# Designing an antibody against a Clostridium ImmA/IrrE family metallo-endopeptidase

Target sequence: MLNHINILGINYKIKYLNDLIERENLYGEIDYHKQTIRIDESMRRDRKVRTLIHEILHGIMESLGYNDINCDEEKIQNISNALYLLLENNPKLLSLFSLR

Starting antibody Fv, numbered sequentially along each chain: VH: QVQLVQSGAEVKKPGSSVKVSCKASGGIFRRDVFSWVRQAPGQGLEWMGGIAVKYNYANYAQKFQGRVTITADESTSTAYMELSSLRSEDTAVYYCARIPYRYHPFYPNPEKNLPIWGQGTTVTVSS VL: QSALTQPASVSASPGQSITISCTGTSSDVRFRNYVSWYQQHPGKAPKLLIFDVSKRPSGVSHRFSGSKSGNTASLTISGLQAEDEADYYCSSRPINNIWVFGTGTKVTVL

Computed backbone of the complex, before any changes:
Amino acid sequence: MLNHINILGINYKIKYLNDLIERENLYGEIDYHKQTIRIDESMRRDRKVRTLIHEILHGIMESLGYNDINCDEEKIQNISNALYLLLENNPKLLSLFSLR
Amino acid sequence: QVQLVQSGAEVKKPGSSVKVSCKASGGIFRRDVFSWVRQAPGQGLEWMGGIAVKYNYANYAQKFQGRVTITADESTSTAYMELSSLRSEDTAVYYCARIPYRYHPFYPNPEKNLPIWGQGTTVTVSS
Amino acid sequence: QSALTQPASVSASPGQSITISCTGTSSDVRFRNYVSWYQQHPGKAPKLLIFDVSKRPSGVSHRFSGSKSGNTASLTISGLQAEDEADYYCSSRPINNIWVFGTGTKVTVL
């Protein structure tokens, strides 16, 4: 599983934690100050990946200063779901970056 | 248990300012949206503004733009609303409310994130 | 932030059912899909009855139900009781730090 990610020049550590859902009522959360993304470990892989993309999109919006979008969880969810499906259904898109 | 405790009643003169506090206990303060809603005597609920603490981002109702400032202090788990240039028509009960993110699927149990209201703060503006 | 439009008052006898409408002027689907309903008795803070159009919090009577059709959300109170006499507000949150309330409806139990 992915453990680090660079979002617009900022490195985030990705931590997979037990009981994040039970203890904090969260699937995942980005922390801009600590530069960490926390993901609940108990979720199925597809839910973990969708949650990760959702938090990455928050990271992008934070770095761009788009607070109105960043505060809109429904829009972030809808865009992140669209990105997930685009990448899942078009694996050759990612291959364009590895053919170099 | 999540609770919101607001500062006490205030009597103000026209032209002055008031700053109402809303102290949260329980939950994780930075994850919440804190909104301010007022109700003049015999009138409906009127949203004034709210702050998404995590993003340090406030929105204000157009009617109050320029007169209201909403802030949050993570170190004390306290949200504030300051209303300036007070008029007699600003006489109302001022509520704070903790507004959860309810846009599932990013809340496993959305019932745990239902809005919580403070007890209200009466502000009376008279000369 | 334009208010959501509600009837000013509705009345009925005990045991009857009433329906309160809530209509937004915005085409934003979030006004239709994320409607909440509040009950307020005199001198008290609003109490949440319905969230996400039709969901009841724990401890809220099954006599309260919510629905939507087109641009209108509705609260139905079945088996009307004396304690249901109160003001009722719909609300919506188009984004997390914006909140819109309806104009309010006074329910009178005859």

All structures and binding effects described here are computed predictions, not measurements.

## 1. Heavy-chain Y55R

Does the Y55R variant bind less or more avidly than the parent sequence? Less avidly, the prediction says. In CDR-H2, Tyr55 rests against the target's Tyr32, Asn70 and Cys71. With arginine, no reliable binding arrangement emerges, so this patch may need a flat aromatic ring.

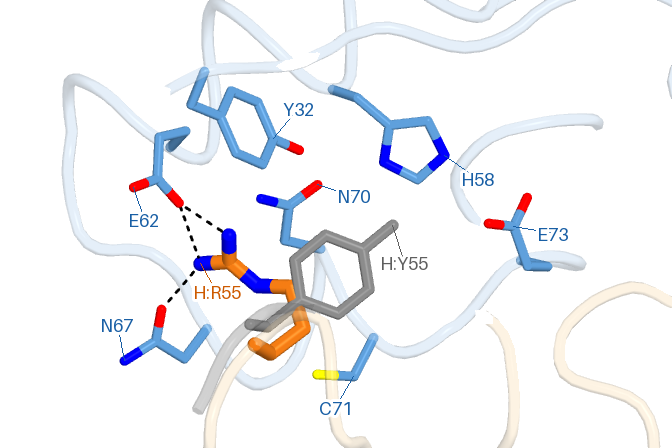
Heavy-chain Y55R near target Tyr32, Asn70 and Cys71, with the old side chain gray, the new one orange and target residues blue. Only one of the repeated predictions is pictured each time, with dashes for its possible hydrogen bonds; only those that persist from model to model count as bonds in the text.

## 2. Heavy-chain Y103R/light-chain N96D

Does this variant outperform the parent sequence? Yes, it is predicted to bind better, and both mutations carry forward.

In CDR-H3, Tyr103 lies against target Glu73 and Glu74. Arg103 only grazes Glu73, which heavy-chain Arg102 now contacts. In CDR-L3, Asp96, like the asparagine before it, touches and hydrogen-bonds to target Cys71, though it puts a negative charge near Glu73. Arginine may suit this acidic patch, but neither mutation can be credited alone.

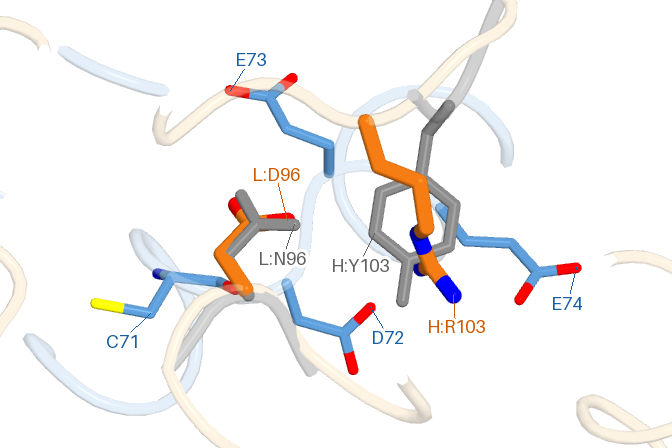
Heavy-chain Y103R and light-chain N96D with target Cys71, Asp72, Glu73 and Glu74.

## 3. Heavy-chain P108W

If P108W is made, does binding suffer? Yes, predicted binding suffers badly. Pro108 in CDR-H3 nestles among target Ile21, Asn25, Leu26 and Tyr27, whereas the tryptophan variant cannot be placed with confidence. A compact, rigid ring probably fits this spot and helps shape the loop.

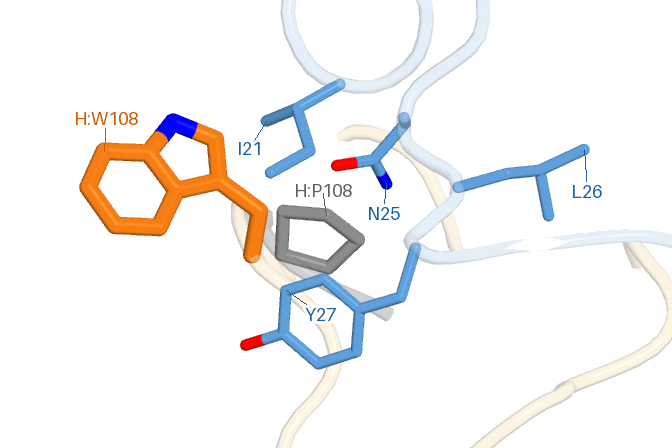
Heavy-chain P108W with target Ile21, Asn25, Leu26 and Tyr27.

## 4. Heavy-chain R31E

Would R31E hurt the antibody's grip? Yes, it is expected to weaken it greatly. Arg31 in CDR-H1 forms salt bridges with target Glu24 and Glu29, despite the target's Arg38 nearby. Glutamate gives up both and sets its own negative charge beside Glu29, a likely source of repulsion. A new bridge from heavy-chain Lys54 to Glu29 does not compensate.

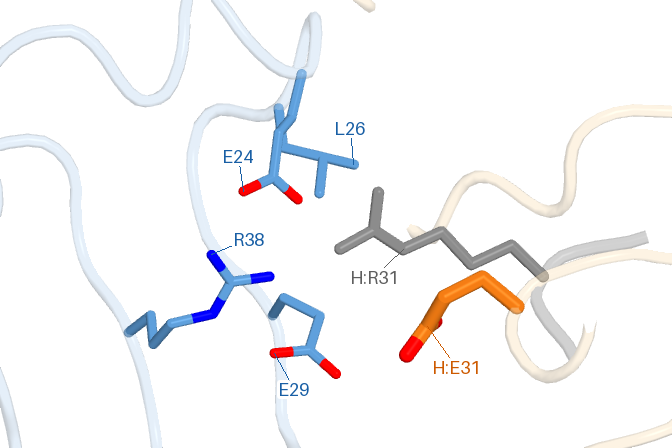
Heavy-chain R31E with target Glu24, Glu29 and Arg38.

## 5. Heavy-chain Y101G

Is the Y101G variant a less or more avid binder? More avid, by prediction, and it becomes the parent sequence. Tyrosine and glycine alike only brush target Glu73, so contacts do not explain the gain. Removing the side chain may give CDR-H3 room to settle.

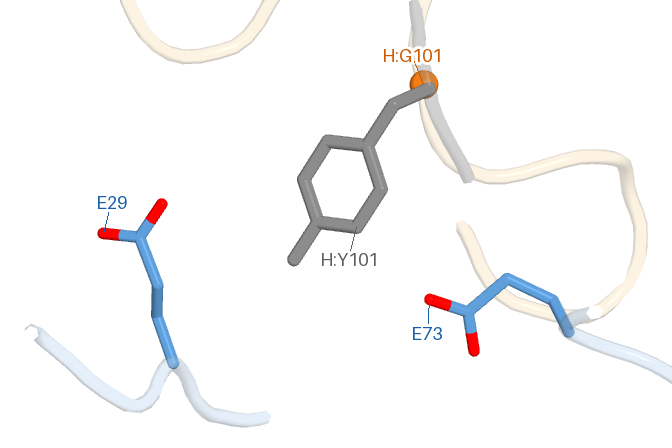
Heavy-chain Y101G with target Glu29 and Glu73.

## 6. Light-chain D96Y

Does D96Y beat the parent sequence at binding? No, its computed binding falls far short. Tyrosine removes the negative charge near target Glu73 and touches Cys71 and Asp72. However, the backbone hydrogen bond to Cys71 disappears, as does light-chain Ile95's contact with that residue. The close fit of CDR-L3 seems to matter more than relieving the repulsion.

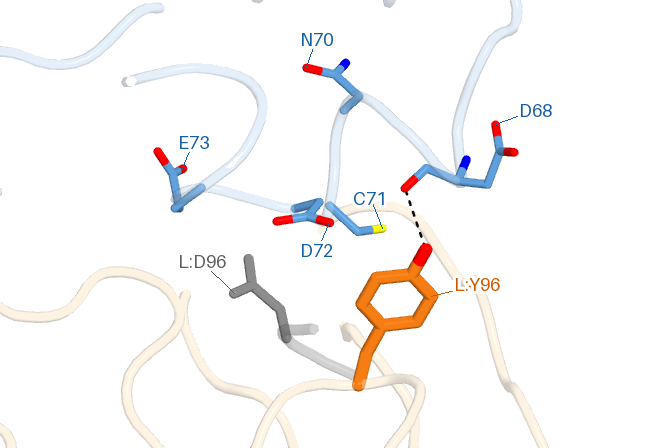
Light-chain D96Y with target Cys71, Asp72 and Glu73.

## 7. Heavy-chain N113T/light-chain N97F

With both mutations in place, does binding suffer? Yes, the predicted loss is large. In CDR-H3, Thr113 skims target Asn25 just as Asn113 does. In CDR-L3, Phe97 presses against target Cys71, which Asn97 only brushes.

Meanwhile, light-chain Ile95 loses its contact with Cys71, light-chain Asp96 loses its backbone bond there, and heavy-chain Phe106 leaves target Glu73. The ring may displace its neighbors, though this variant cannot separate the two mutations.

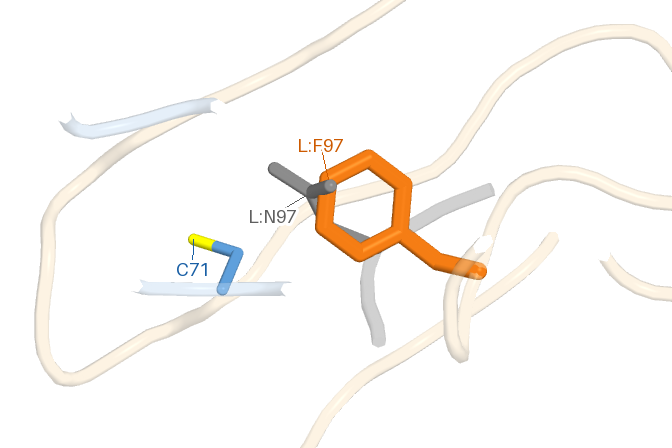
Light-chain N97F with target Cys71.

## 8. Heavy-chain Y107T/K112H

Would these CDR-H3 mutations loosen the antibody's hold? Yes, the modelled hold is much weaker. Tyr107 lies against target Asn25 and Leu26, and Lys112 against Asn25. After the change, Thr107 just reaches target Tyr27, and His112 hydrogen-bonds to Glu74.

The antibody sits differently. Heavy-chain Arg30 and Lys54 gain salt bridges to target Glu29, but heavy-chain Arg102 loses its bridges to Glu55 and Glu73, and heavy-chain Tyr55 its hydrogen bond to Tyr32. One or both original residues probably help seat the loop.

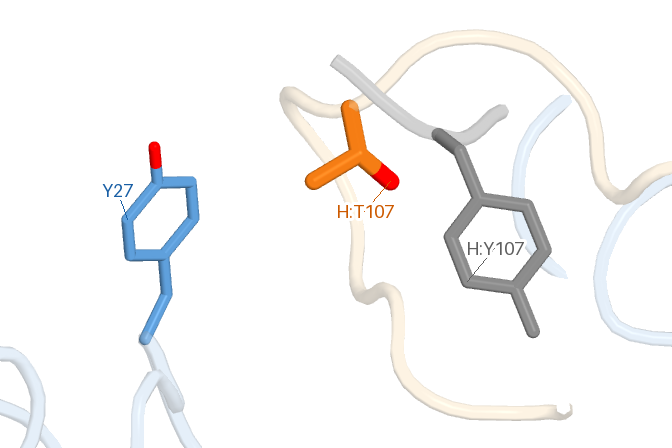
Heavy-chain Y107T with target Tyr27, the old binder overlaid on the new pose.

## 9. Light-chain N97L

Does the N97L variant bind less or more avidly? Far less avidly, in the prediction. Like phenylalanine, leucine makes fuller contact with target Cys71, and again light-chain Ile95 and Asp96 lose their respective contact and backbone bond there. Asp96 instead hydrogen-bonds to the backbone of target Glu73 and approaches the like-charged Asp72. With no second mutation involved, this suggests that a larger hydrophobic residue at 97 is enough to unsettle CDR-L3.

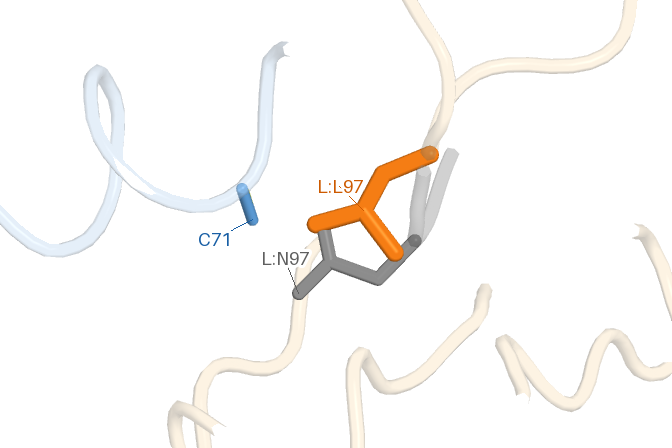
Light-chain N97L with target Cys71.

## 10. Heavy-chain G101D

Can G101D outperform the parent sequence? No, it is predicted to underperform by a wide margin. Gly101 brushes target Glu73, while aspartate brushes Leu26. Heavy-chain His104 and Pro105 gain contacts, but heavy-chain Arg102 loses target Glu55 and Glu73, and heavy-chain Tyr55 loses its hydrogen bond to Tyr32. Since glycine also beats tyrosine, the loop may do best with no side chain here, least of all an acidic one near so many glutamates.

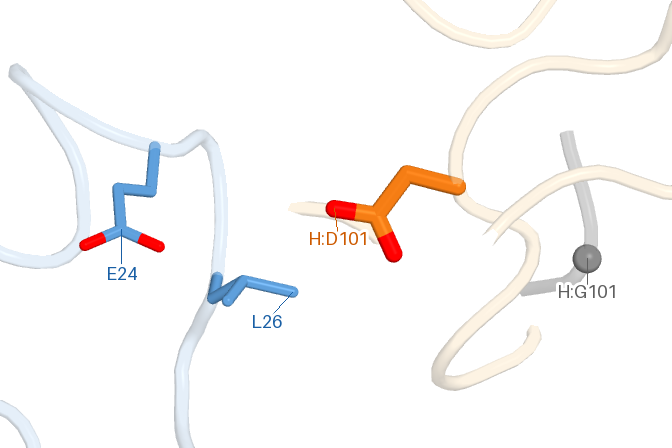
Heavy-chain G101D with target Glu24 and Leu26, the old binder overlaid on the new pose.

## 11. Heavy-chain K54V

If Lys54 becomes valine, does binding suffer? No, predicted binding actually improves, and K54V joins the parent sequence. In CDR-H2, lysine hydrogen-bonds to the backbone of target Ile30 and leans on Tyr32. Valine keeps only the Tyr32 contact, and heavy-chain Tyr107 loses touch with target Asn25. These losses do not explain the gain, though a short hydrophobic side chain may sit more comfortably against the aromatic ring.

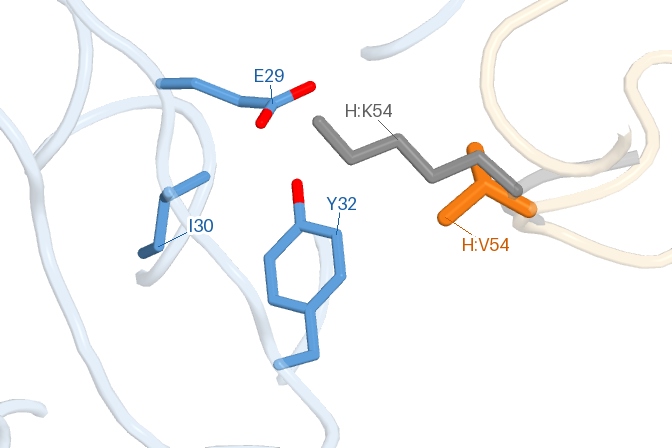
Heavy-chain K54V with target Glu29, Ile30 and Tyr32.

## 12. Light-chain I95W

Would I95W hurt the grip on the target? Yes, it is expected to weaken binding sharply. Ile95 touches both target Cys71 and Asp72, but tryptophan keeps only Asp72. Heavy-chain Arg30 gains a salt bridge to target Glu29 without making up the loss. Once more, CDR-L3 appears to have little room for bulk.

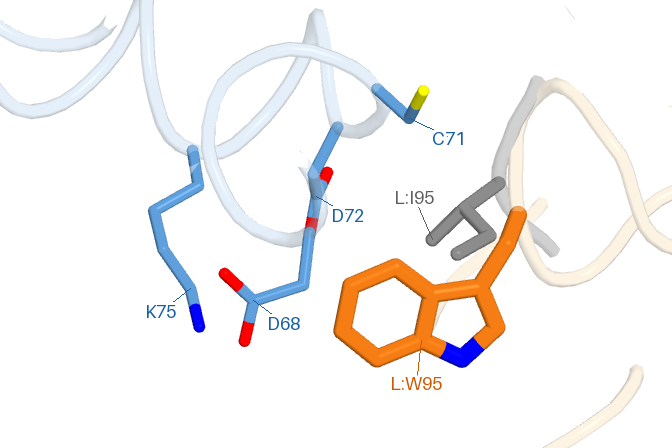
Light-chain I95W with target Cys71 and Asp72.

## 13. Light-chain R30P

Does R30P bind less or more avidly than the parent sequence? About equally, as computed, and the parent sequence stays. Arg30 in CDR-L1 forms a salt bridge with target Asp72, while proline makes no lasting contact. That bridge may be dispensable, or offset by a new one between heavy-chain Arg30 and target Glu29.

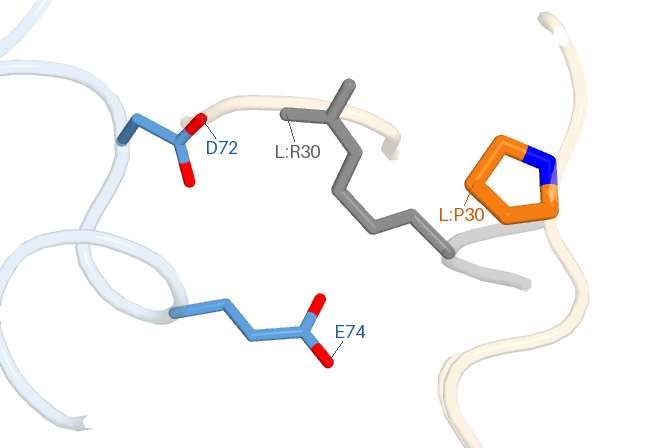
Light-chain R30P with target Asp72 and Glu74.

## 14. Heavy-chain P108V/light-chain R30G

Does this pair bind better than the parent sequence? No, it is predicted to bind much worse. Val108 keeps proline's contacts with target Ile21, Asn25 and Tyr27 and adds a backbone hydrogen bond to Asn25, but misses Leu26. Gly30 gives up the bridge to target Asp72, which light-chain Arg32 takes over. The tolerance of R30P points toward losing Pro108 as the cause, though glycine could also loosen CDR-L1.

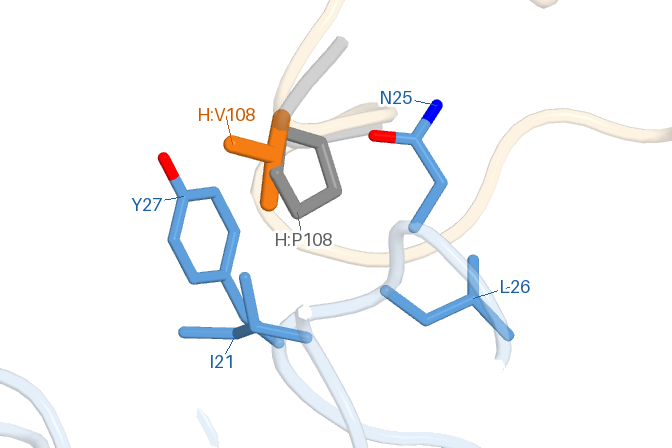
Heavy-chain P108V with target Ile21, Asn25, Leu26 and Tyr27.

## 15. Heavy-chain R103L/P108E

If R103L/P108E is made, does binding suffer? Yes, modelled binding weakens. Leu103 grazes target Glu73 as arginine does, but without the complementary charge. Glu108 still touches target Ile21 and hydrogen-bonds to Asn25 and Tyr27, yet loses proline's snug fit against Asn25, Leu26 and Tyr27. Light-chain Arg32 gains salt bridges to target Asp72 and Glu74. The added polar contacts apparently fall short, and either mutation could be responsible.

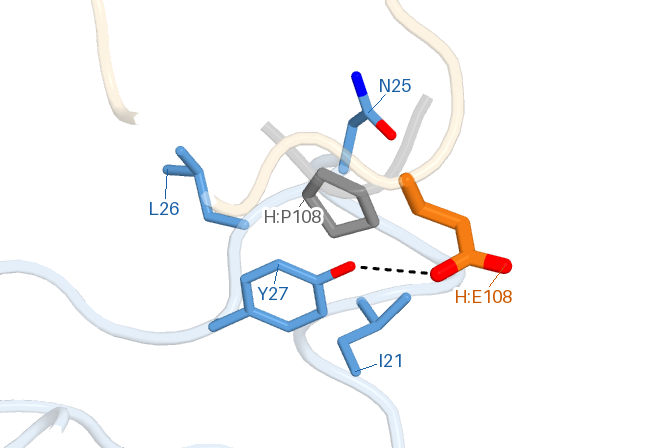
Heavy-chain P108E with target Ile21, Asn25, Leu26 and Tyr27.

## 16. Heavy-chain R31Q/P105T

Would R31Q/P105T weaken the antibody's grip? Yes, the prediction is a steep drop. Gln31 replaces arginine's salt bridges to target Glu24 and Glu29 with a hydrogen bond to Glu29. In CDR-H3, Pro105 skims target Tyr27, while threonine skims Glu73 and Glu74. Losing the positive charge is a plausible cause, consistent with R31E, but P105T may contribute.

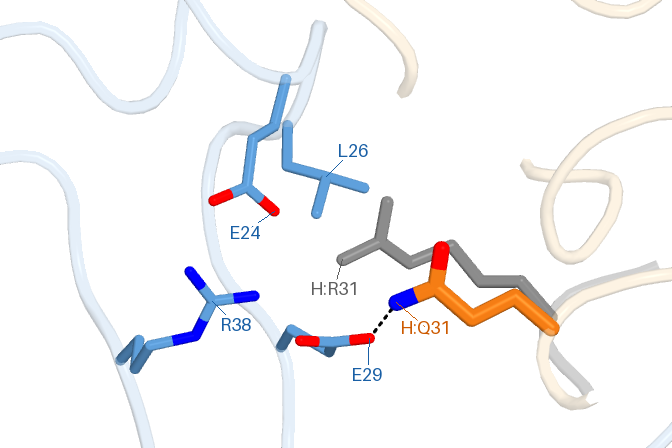
Heavy-chain R31Q with target Glu24, Glu29 and Arg38.

## What this target wants from a binder

The best design carries heavy-chain K54V/Y101G/Y103R and light-chain N96D. It is predicted to bind far better than the starting antibody, with a confidently modelled interface.

Final sequence: VH: QVQLVQSGAEVKKPGSSVKVSCKASGGIFRRDVFSWVRQAPGQGLEWMGGIAVVYNYANYAQKFQGRVTITADESTSTAYMELSSLRSEDTAVYYCARIPGRRHPFYPNPEKNLPIWGQGTTVTVSS VL: QSALTQPASVSASPGQSITISCTGTSSDVRFRNYVSWYQQHPGKAPKLLIFDVSKRPSGVSHRFSGSKSGNTASLTISGLQAEDEADYYCSSRPIDNIWVFGTGTKVTVL

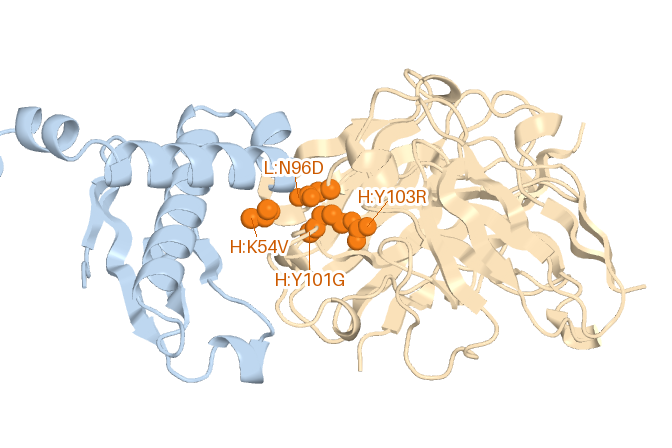
The final complex, with the target pale blue, the binder pale orange and side chains that differ from the start as orange spheres.

The predictions favor positive charge facing the target's acidic residues, most clearly heavy-chain Arg31 against Glu24 and Glu29. Heavy-chain Arg30 and Arg102 also pair with target Asp31 and Glu55, though neither is mutated here. Light-chain Arg30's bridge appears less important.

They also favor close fit. On the heavy chain, that means compact Val54 and aromatic Tyr55 at target Tyr32, glycine at 101, and Pro108 against target Ile21 and Asn25 through Tyr27, with Tyr107 and Lys112 kept alongside. Heavy-chain Tyr57 and Phe106 add untested aromatic contacts with the target's helices. On the light chain, Ile95, Asp96 and Asn97 gather around target Cys71, with a backbone hydrogen bond from Asp96.

The predictions argue against acidic residues at heavy-chain 31 or 101, replacing heavy-chain Pro108, and larger hydrophobic side chains at light-chain 95 to 97. A new contact is a poor trade when it dislodges those around it.